# Designing a minibinder for a DUF1858 protein

A lone phenylalanine is the only aromatic residue in a mostly helical site on our target, a bacterial DUF1858 domain-containing protein. The starting design, a 69-residue minibinder, lays two helices against that site. Every structure and every effect on binding described here is computed, not measured.

Target sequence: MNITPQTRIGELLREYPALEEDLIRIAPAFKNLRNPVLRRTIGQLATLEKVAQIGNVTVLELVNTLRRAVGQPEMATLHDVPRNLKVSRLEEDPDWIQGEPQLVINGTELLQRGEVPLVQVNAVLPSLENGRYLLLISDFEPAPLLDALQKQGCRVHHRVNPEDTRQHWTFISRL

Starting binder: SPFDEMIREQMGELLKLVDEAKRMGESRERRMLVNFAKWAVDLFEEMGRRRGVSEEVKRMFEEAKRMLQ

Folding the sequences together gives this model.
């Protein structure tokens, strides 16, 4: 199974029982899922995002630790920003696009690895701080992704990089 | 109902956990256990709002919240 912030603990541990030790090490309170009564309900409902929140770690660090443990490629990190990336505000940009993005997702690189950019966007959206936004970079306009995020209720804005018009920028935030 | 009985069982185990946390001294471990318990109570309370629960279960929610203050 693909391990994401939305992955539920019950599903995760059915596929990868050995990860239970990793989860408890990161968030010791989850040792209580060894109680079969609590595991039956909480284990089916708790996501890796919640584990990260309770364990006081970033969800991407938790997810990438678990992905490495089972041989999956890492998801994008909060610090995976191209060194020369500058996000200059344009007059046309909506007011909610302020400052630097919290995370940059390379959609073209994800597609080249067989990953689905929308899955990764949805995986990290719950970790987005109020007033912050995600930037998705691609080499084409991701119209299906824009439509899906708008239907989910996200604030979405697309334009090209004014300094490289082959590079498409998609700004994503929660309402 | 089977749903109400399931929630009562979950809350019974959760109240034991909350009581354990109250007996702990202040520590990072205690704070994480309290945060886990608060989240679990909120989760079960939300489920109960959608499907309805007995007055006994509602009292268990309130007791757990009181203990976690």
């Amino acid at each position: 199974m693909n391990i994401t912030p939305q992955t539920r603990i019950g599903e995760l541990l059915r596929e990868y029982p050995a990860l239970e030790e990793d989860l408890i090490r990161i968030a010791p309170a989850f040792k209580n899922l060894r109680n079969p009564v609590l595991r039956r309900t909480i284990g089916q409902l708790a996501t890796l995002e919640k584990v990260a929140q309770i364990g006081n770690v970033t969800v991407l660090e938790l997810v990438n630790t678990l992905r490495r443990a089972v041989g999956q490629p890492e998801m994008a990190t909060l610090h995976d920003v191209p060194r020369n990336l500058k996000v200059s505000r344009l007059e046309e940009d909506p007011d909610w696009i302020q400052g630097e993005p919290q995370l940059v997702i390379n959609g073209t690189e994800l597609l080249q690895r067989g990953e689905v950019p929308l899955v990764q966007v949805n995986a990290v959206l719950p970790s987005l701080e109020n007033g912050r936004y995600l930037l998705l970079i691609s080499d084409f306009e991701p119209a299906p992704l824009l439509d899906a995020l708008q239907k989910q209720g996200c604030r979405v804005h697309h334009r090209v990089n004014p300094e490289d018009t082959r590079q498409h920028w998609t700004f994503i935030s929660r309402l | 109902s089977p749903f109400d009985e399931m929630i009562r069982e979950q809350m019974g185990e959760l109240l034991k956990l909350v009581d354990e946390a109250k007996r702990m001294g202040e520590s990072r471990e205690r704070r994480m256990l309290v945060n886990f318990a608060k989240w679990a109570v909120d989760l079960f309370e939300e489920m109960g709002r959608r499907r309805g629960v007995s007055e006994e279960v509602k009292r268990m929610f309130e007791e757990a919240k009181r203990m976690l203050q």

Each variant is made from, and compared with, the best design so far, called the working design. Mutations always refer to the binder.

1. Does combining E9W, F36Y and A40T help or harm binding? Binder Glu9 touches target Val37 and forms a salt bridge with Arg40. Binder Phe36 lies against the target's Ala29, Phe30, Asn32, Ile42 and Ile54, while Ala40 just grazes Ile42. The combination is predicted to harm binding badly. No reliable bound arrangement emerges, so there are no new contacts to inspect. All three side chains grow, which may crowd the interface, but none can be singled out.

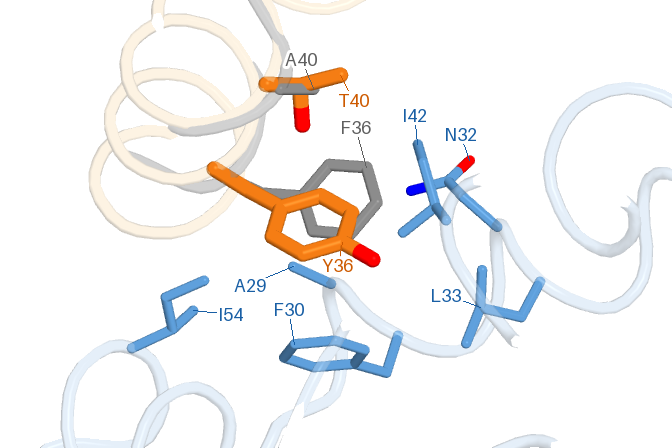
F36Y and A40T laid onto the earlier design's pose, with old side chains gray, new ones orange and target residues, including Phe30, Ile42 and Ile54, blue. Dashes in these pictures mark polar contacts in a single prediction; the text follows the consensus of the predictions, so the two can differ.

2. In which direction does L43P push binding? Leu43, in the binder's second helix, rests on target Leu45. The prediction moves sharply downward, and the binder can no longer be placed with confidence. Proline lacks the backbone amide hydrogen that a helix relies on, so it probably distorts the helix as well as removing a hydrophobic contact.

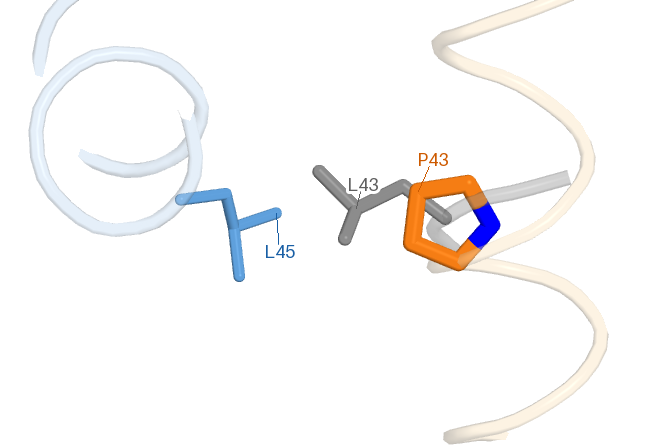
L43P beside target Leu45.

3. Should L17S be avoided? Leu17, in the binder's first helix, leans on target Asn32. Yes, predicted binding drops. The variant's position on the target is uncertain, but serine may be too short and polar to replace leucine's packing, and it is also a poorer helix former.

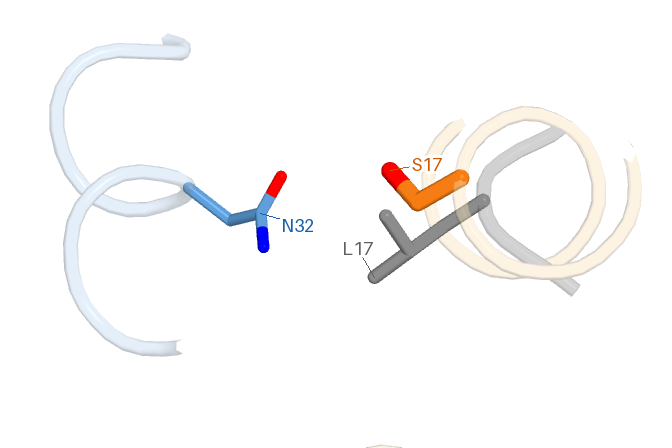
L17S laid onto the earlier design's pose, near target Asn32.

4. Is F44I affinity-enhancing, affinity-reducing or neutral? Phe44, in the binder's second helix, touches target Thr41 and Ile42. The mutation is predicted to be affinity-enhancing, and it enters the working design. Ile44 only brushes target Leu45, but binder Gln10 and Leu14 now reach target Leu38, and binder Trp39 reaches Phe30. In exchange, binder Glu29 loses its salt bridge to target Lys31, and binder Met32 and Phe36 lose touch with Gly55 and Ile42, respectively. Removing the bulky ring may let the helices settle into a better position.

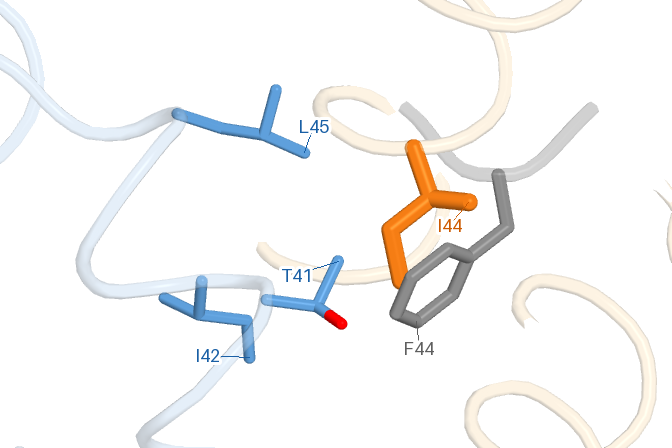
F44I with target Thr41, Ile42 and Leu45.

5. Do M32R, F36I and W39Q together make a weaker binder? Met32 touches target Pro28 and Ala29, and Phe36 meets Ala29, Phe30, Asn32 and Ile54. Trp39 spans target Phe30, Ile42, Ala46, Lys50 and Ile54, and hydrogen-bonds to the Lys50 backbone. Yes, the variant is predicted to be far weaker, with no dependable docking arrangement. Taking both aromatic rings off a largely hydrophobic patch is a plausible cause, though the three effects cannot be separated.

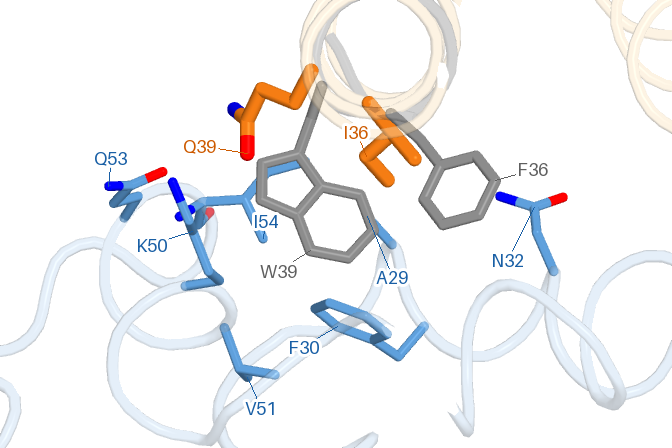
F36I and W39Q laid onto the earlier design's pose, near target Ala29, Phe30, Lys50 and Ile54.

6. Does binding rise after E13D? Glu13, in the binder's first helix, hydrogen-bonds to target Asn35 and lies along Val37 and Leu38. No, predicted binding falls steeply, and the modelled complex becomes unreliable. Aspartate keeps the charge but is one methylene shorter, which suggests that reach matters: glutamate can cross the hydrophobic pair and still meet Asn35.

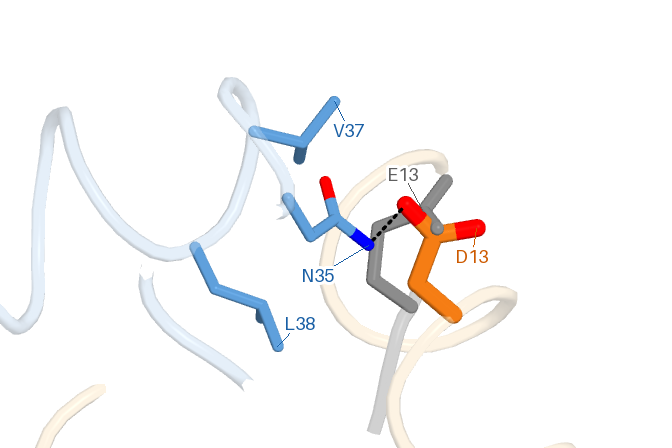
E13D with target Asn35, Val37 and Leu38.

7. Does W39E help or harm? It replaces the binder ring that covers target Phe30, Ile42, Ala46, Lys50 and Ile54. It harms predicted binding. Glu39 still touches Lys50 and Ile54, and gains a salt bridge to Lys50 and a hydrogen bond to target Gln53. However, it gives up Phe30, Ile42, Ala46 and the backbone hydrogen bond. Among other shifts, binder Glu46 loses its own salt bridge to Lys50. The new polar links apparently cannot repay the lost hydrophobic burial.

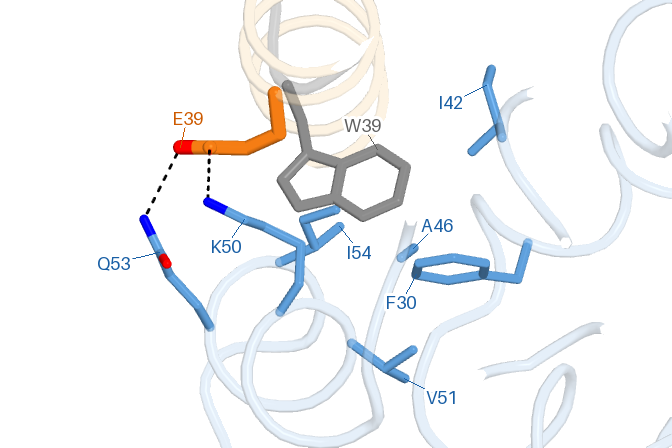
W39E among target Phe30, Ile42, Ala46, Lys50, Gln53 and Ile54.

8. Which way does E9I move binding? Glu9, in the binder's first helix, pairs with target Arg40 and touches Val37. The computed effect is downward. Ile9 scarcely reaches Val37 and cannot pair with Arg40, and the bridge from binder Glu46 to target Lys50 also disappears. This position may be more comfortable with a long, charged side chain than with a greasy, branched one.

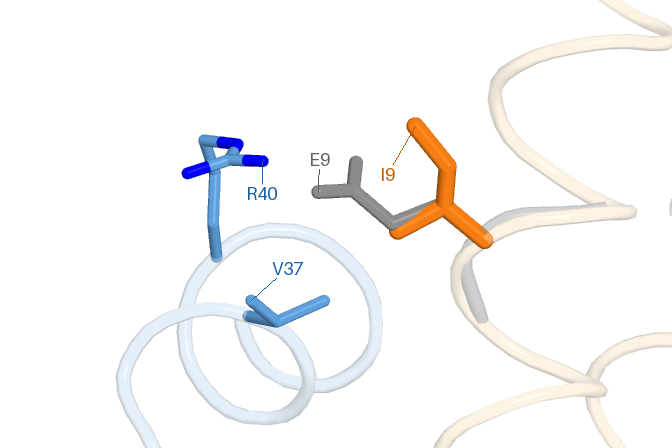
E9I with target Val37 and Arg40.

9. Is Q10A a mutation to avoid? Binder Gln10 sits against target Val37, Leu38 and Thr41, hydrogen-bonding to Thr41 and the Val37 backbone. No, it greatly boosts predicted binding and joins the working design. Ala10 touches only Thr41, and binder Glu9 leaves Val37, but binder Phe36 regains target Ile42 and binder Ile44 now meets Thr41. A small, helix-friendly residue probably allows a closer fit, worth more here than glutamine's hydrogen bonds.

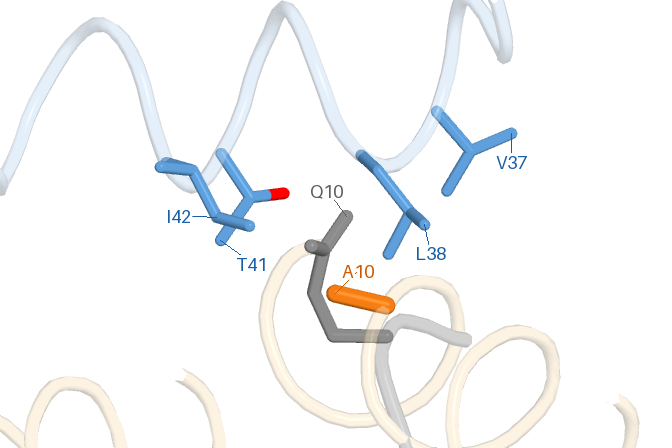
Q10A with target Val37, Leu38, Thr41 and Ile42.

10. Is the combination of E9I, A10M and L43M affinity-enhancing, affinity-reducing or neutral? Glu9 pairs with target Arg40, Ala10 touches Thr41, and Leu43 contacts Leu45, Ala46 and Lys50. It is modelled as strongly affinity-reducing. Ile9 trades the salt bridge for contact with Val37, and Met10 touches Val37 and Thr41. Met43 keeps Leu45 and reaches target Ile42 but leaves Ala46 and Lys50, while binder Ile44 loses Thr41. Renewed bulk at position 10 may undo the close fit, although E9I has already fared poorly alone and the blame cannot be divided.

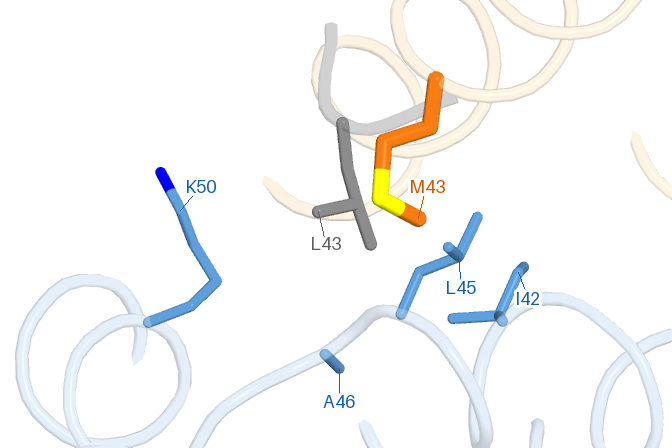
L43M with target Ile42, Leu45, Ala46 and Lys50.

11. Does F36L make this a weaker binder? Phe36 currently contacts target Ala29, Phe30, Asn32, Ile42 and Ile54. Yes, it is expected to be much weaker. Leu36 loses Asn32 and Ile42, binder Trp39 loses Phe30 and its hydrogen bond to the Lys50 backbone, and binder Leu43 slips off Ala46. New contacts from binder Met32 to target Gly55 and from Ala40 to Ile42 do not compensate. A broad, flat ring seems to both fill this patch and keep its neighbours seated.

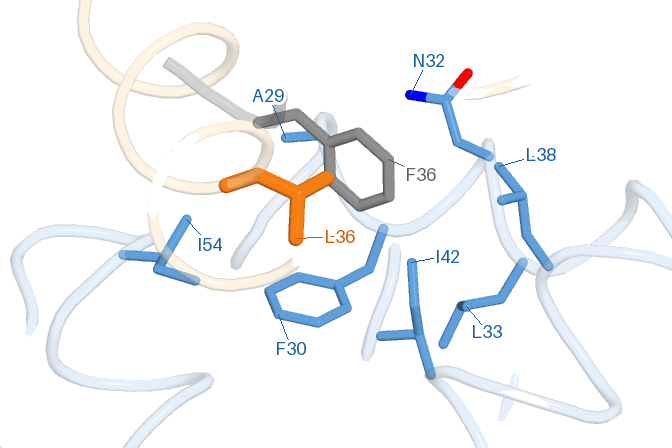
F36L among target Ala29, Phe30, Asn32, Ile42 and Ile54.

12. Does binding rise with E9K, F36W and M47A? Glu9 pairs with target Arg40, Phe36 occupies the patch around target Phe30, and Met47 touches target Leu45. Yes, predicted binding rises, and all three mutations are carried forward. Trp36 keeps Ala29, Phe30, Asn32 and Ile42 while exchanging Ile54 for Leu38. Lys9 only skims Val37, Ala47 retains Leu45, and binder Met6 gains a backbone hydrogen bond to target Thr41. The larger ring may fill the patch better, but no mutation here is tested alone. The Arg40 salt bridge is evidently dispensable in this combination.

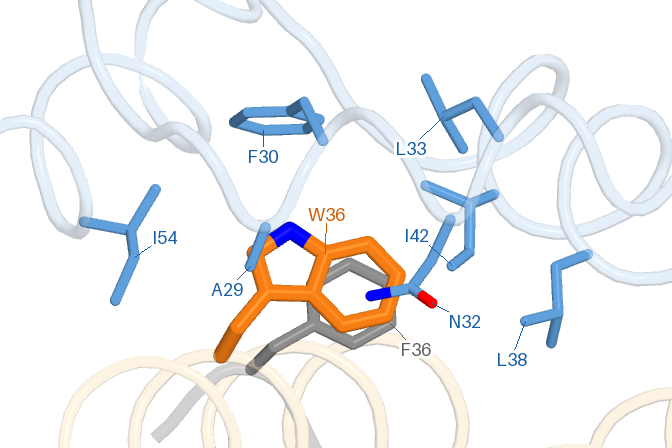
F36W among target Ala29, Phe30, Asn32, Leu38, Ile42 and Ile54.

13. Do A10V, W36F and W39F help or harm? Ala10 touches target Thr41. The two binder tryptophans share target Phe30 and Ile42, with Trp36 extending to Leu38 and Trp39 to Lys50. The mutations do severe harm to predicted binding. Neither phenylalanine reaches Ile42, Phe36 misses Leu38, and Phe39 lacks the ring nitrogen needed to hydrogen-bond to the Lys50 backbone. Val10 keeps Thr41, but binder Met6 loses its hydrogen bond there and binder Ile44 shifts from Thr41 to Ile42. Smaller rings and a bulkier position 10 could both contribute.

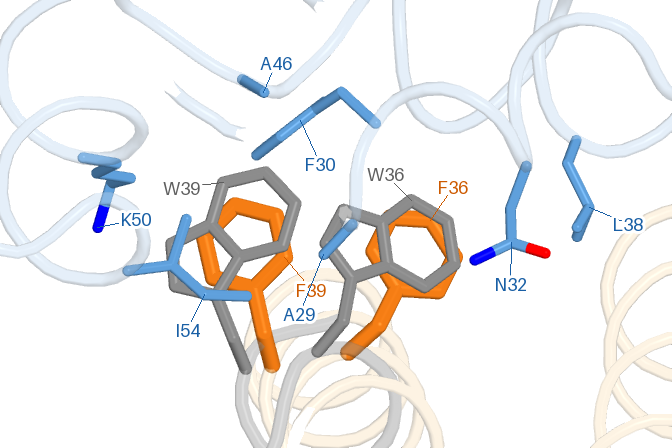
W39F and W36F near target Phe30, Asn32, Leu38, Lys50 and Ile54.

14. In which direction does I44T push binding? Binder Ile44 rests against target Thr41. Predicted binding stays about where it is, and the working design keeps isoleucine. Thr44 makes only glancing contact with target Thr41 and Leu45. Together with F44I, this suggests that modest size matters more here than hydrophobic packing.

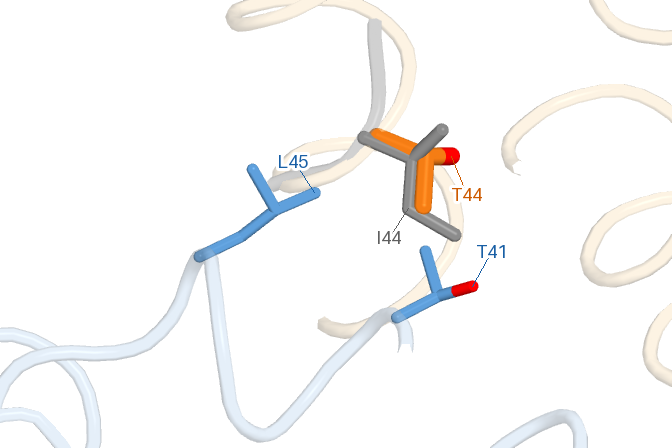
I44T with target Thr41 and Leu45.

15. Should the combination of I7L, A10G and G12K be avoided? Along the binder's first helix, Ile7 grazes target Thr41 and Leu45, Ala10 sits on Thr41, and Gly12 has no consistent partner on the target. Not necessarily: the predicted effect is roughly neutral, and the working design is unchanged. Leu7 grazes the same residues, Gly10 lightly touches target Val37, Leu38 and Thr41, and Lys12 finds no lasting contact. Binder Met6 picks up target Gln44. The result fits the idea that position 10 mainly needs to be small, though the mutations could offset one another.

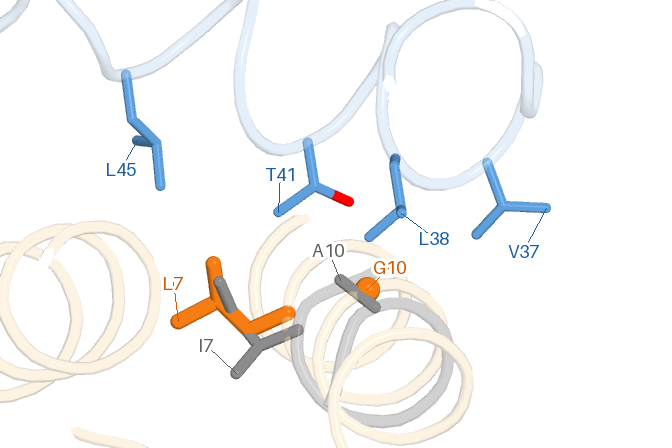
A10G and I7L with target Val37, Leu38, Thr41 and Leu45.

The best design overall is variant 12, which carries E9K, Q10A, F36W, F44I and M47A. It is predicted to bind far better than the starting design, and its interface is modelled with confidence.

Final binder: SPFDEMIRKAMGELLKLVDEAKRMGESRERRMLVNWAKWAVDLIEEAGRRRGVSEEVKRMFEEAKRMLQ

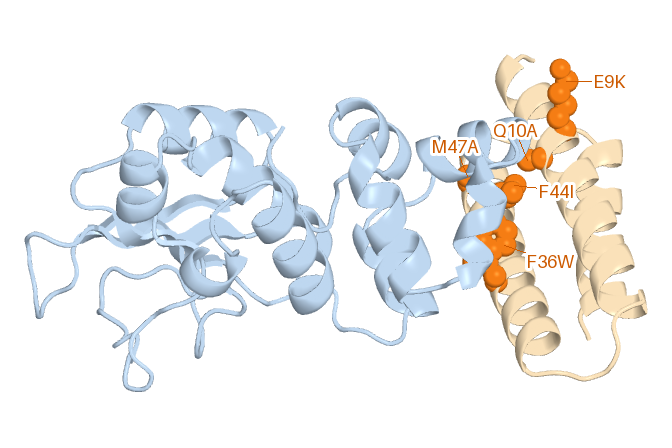
The final complex, with the target pale blue, the binder pale orange and the side chains that differ from the start as orange spheres.

The predictions favor a binder with large aromatic rings at positions 36 and 39, both tryptophan in the best design, covering the target's hydrophobic patch around Phe30 and Ile42. Trp39 also hydrogen-bonds to the backbone of target Lys50. Facing target Thr41, they favor less bulk: a very small residue such as alanine at binder position 10, and isoleucine or threonine at 44. They also favor keeping binder Glu13 for its reach to target Asn35, Leu17 against Asn32, and Leu43 in an unbroken helix against Leu45.

Binder position 9 appears to suit a long, charged side chain, even without a salt bridge. The predictions argue against isoleucine there, as well as aspartate at 13, serine at 17, proline at 43 and the loss of either aromatic ring, even in exchange for new polar contacts.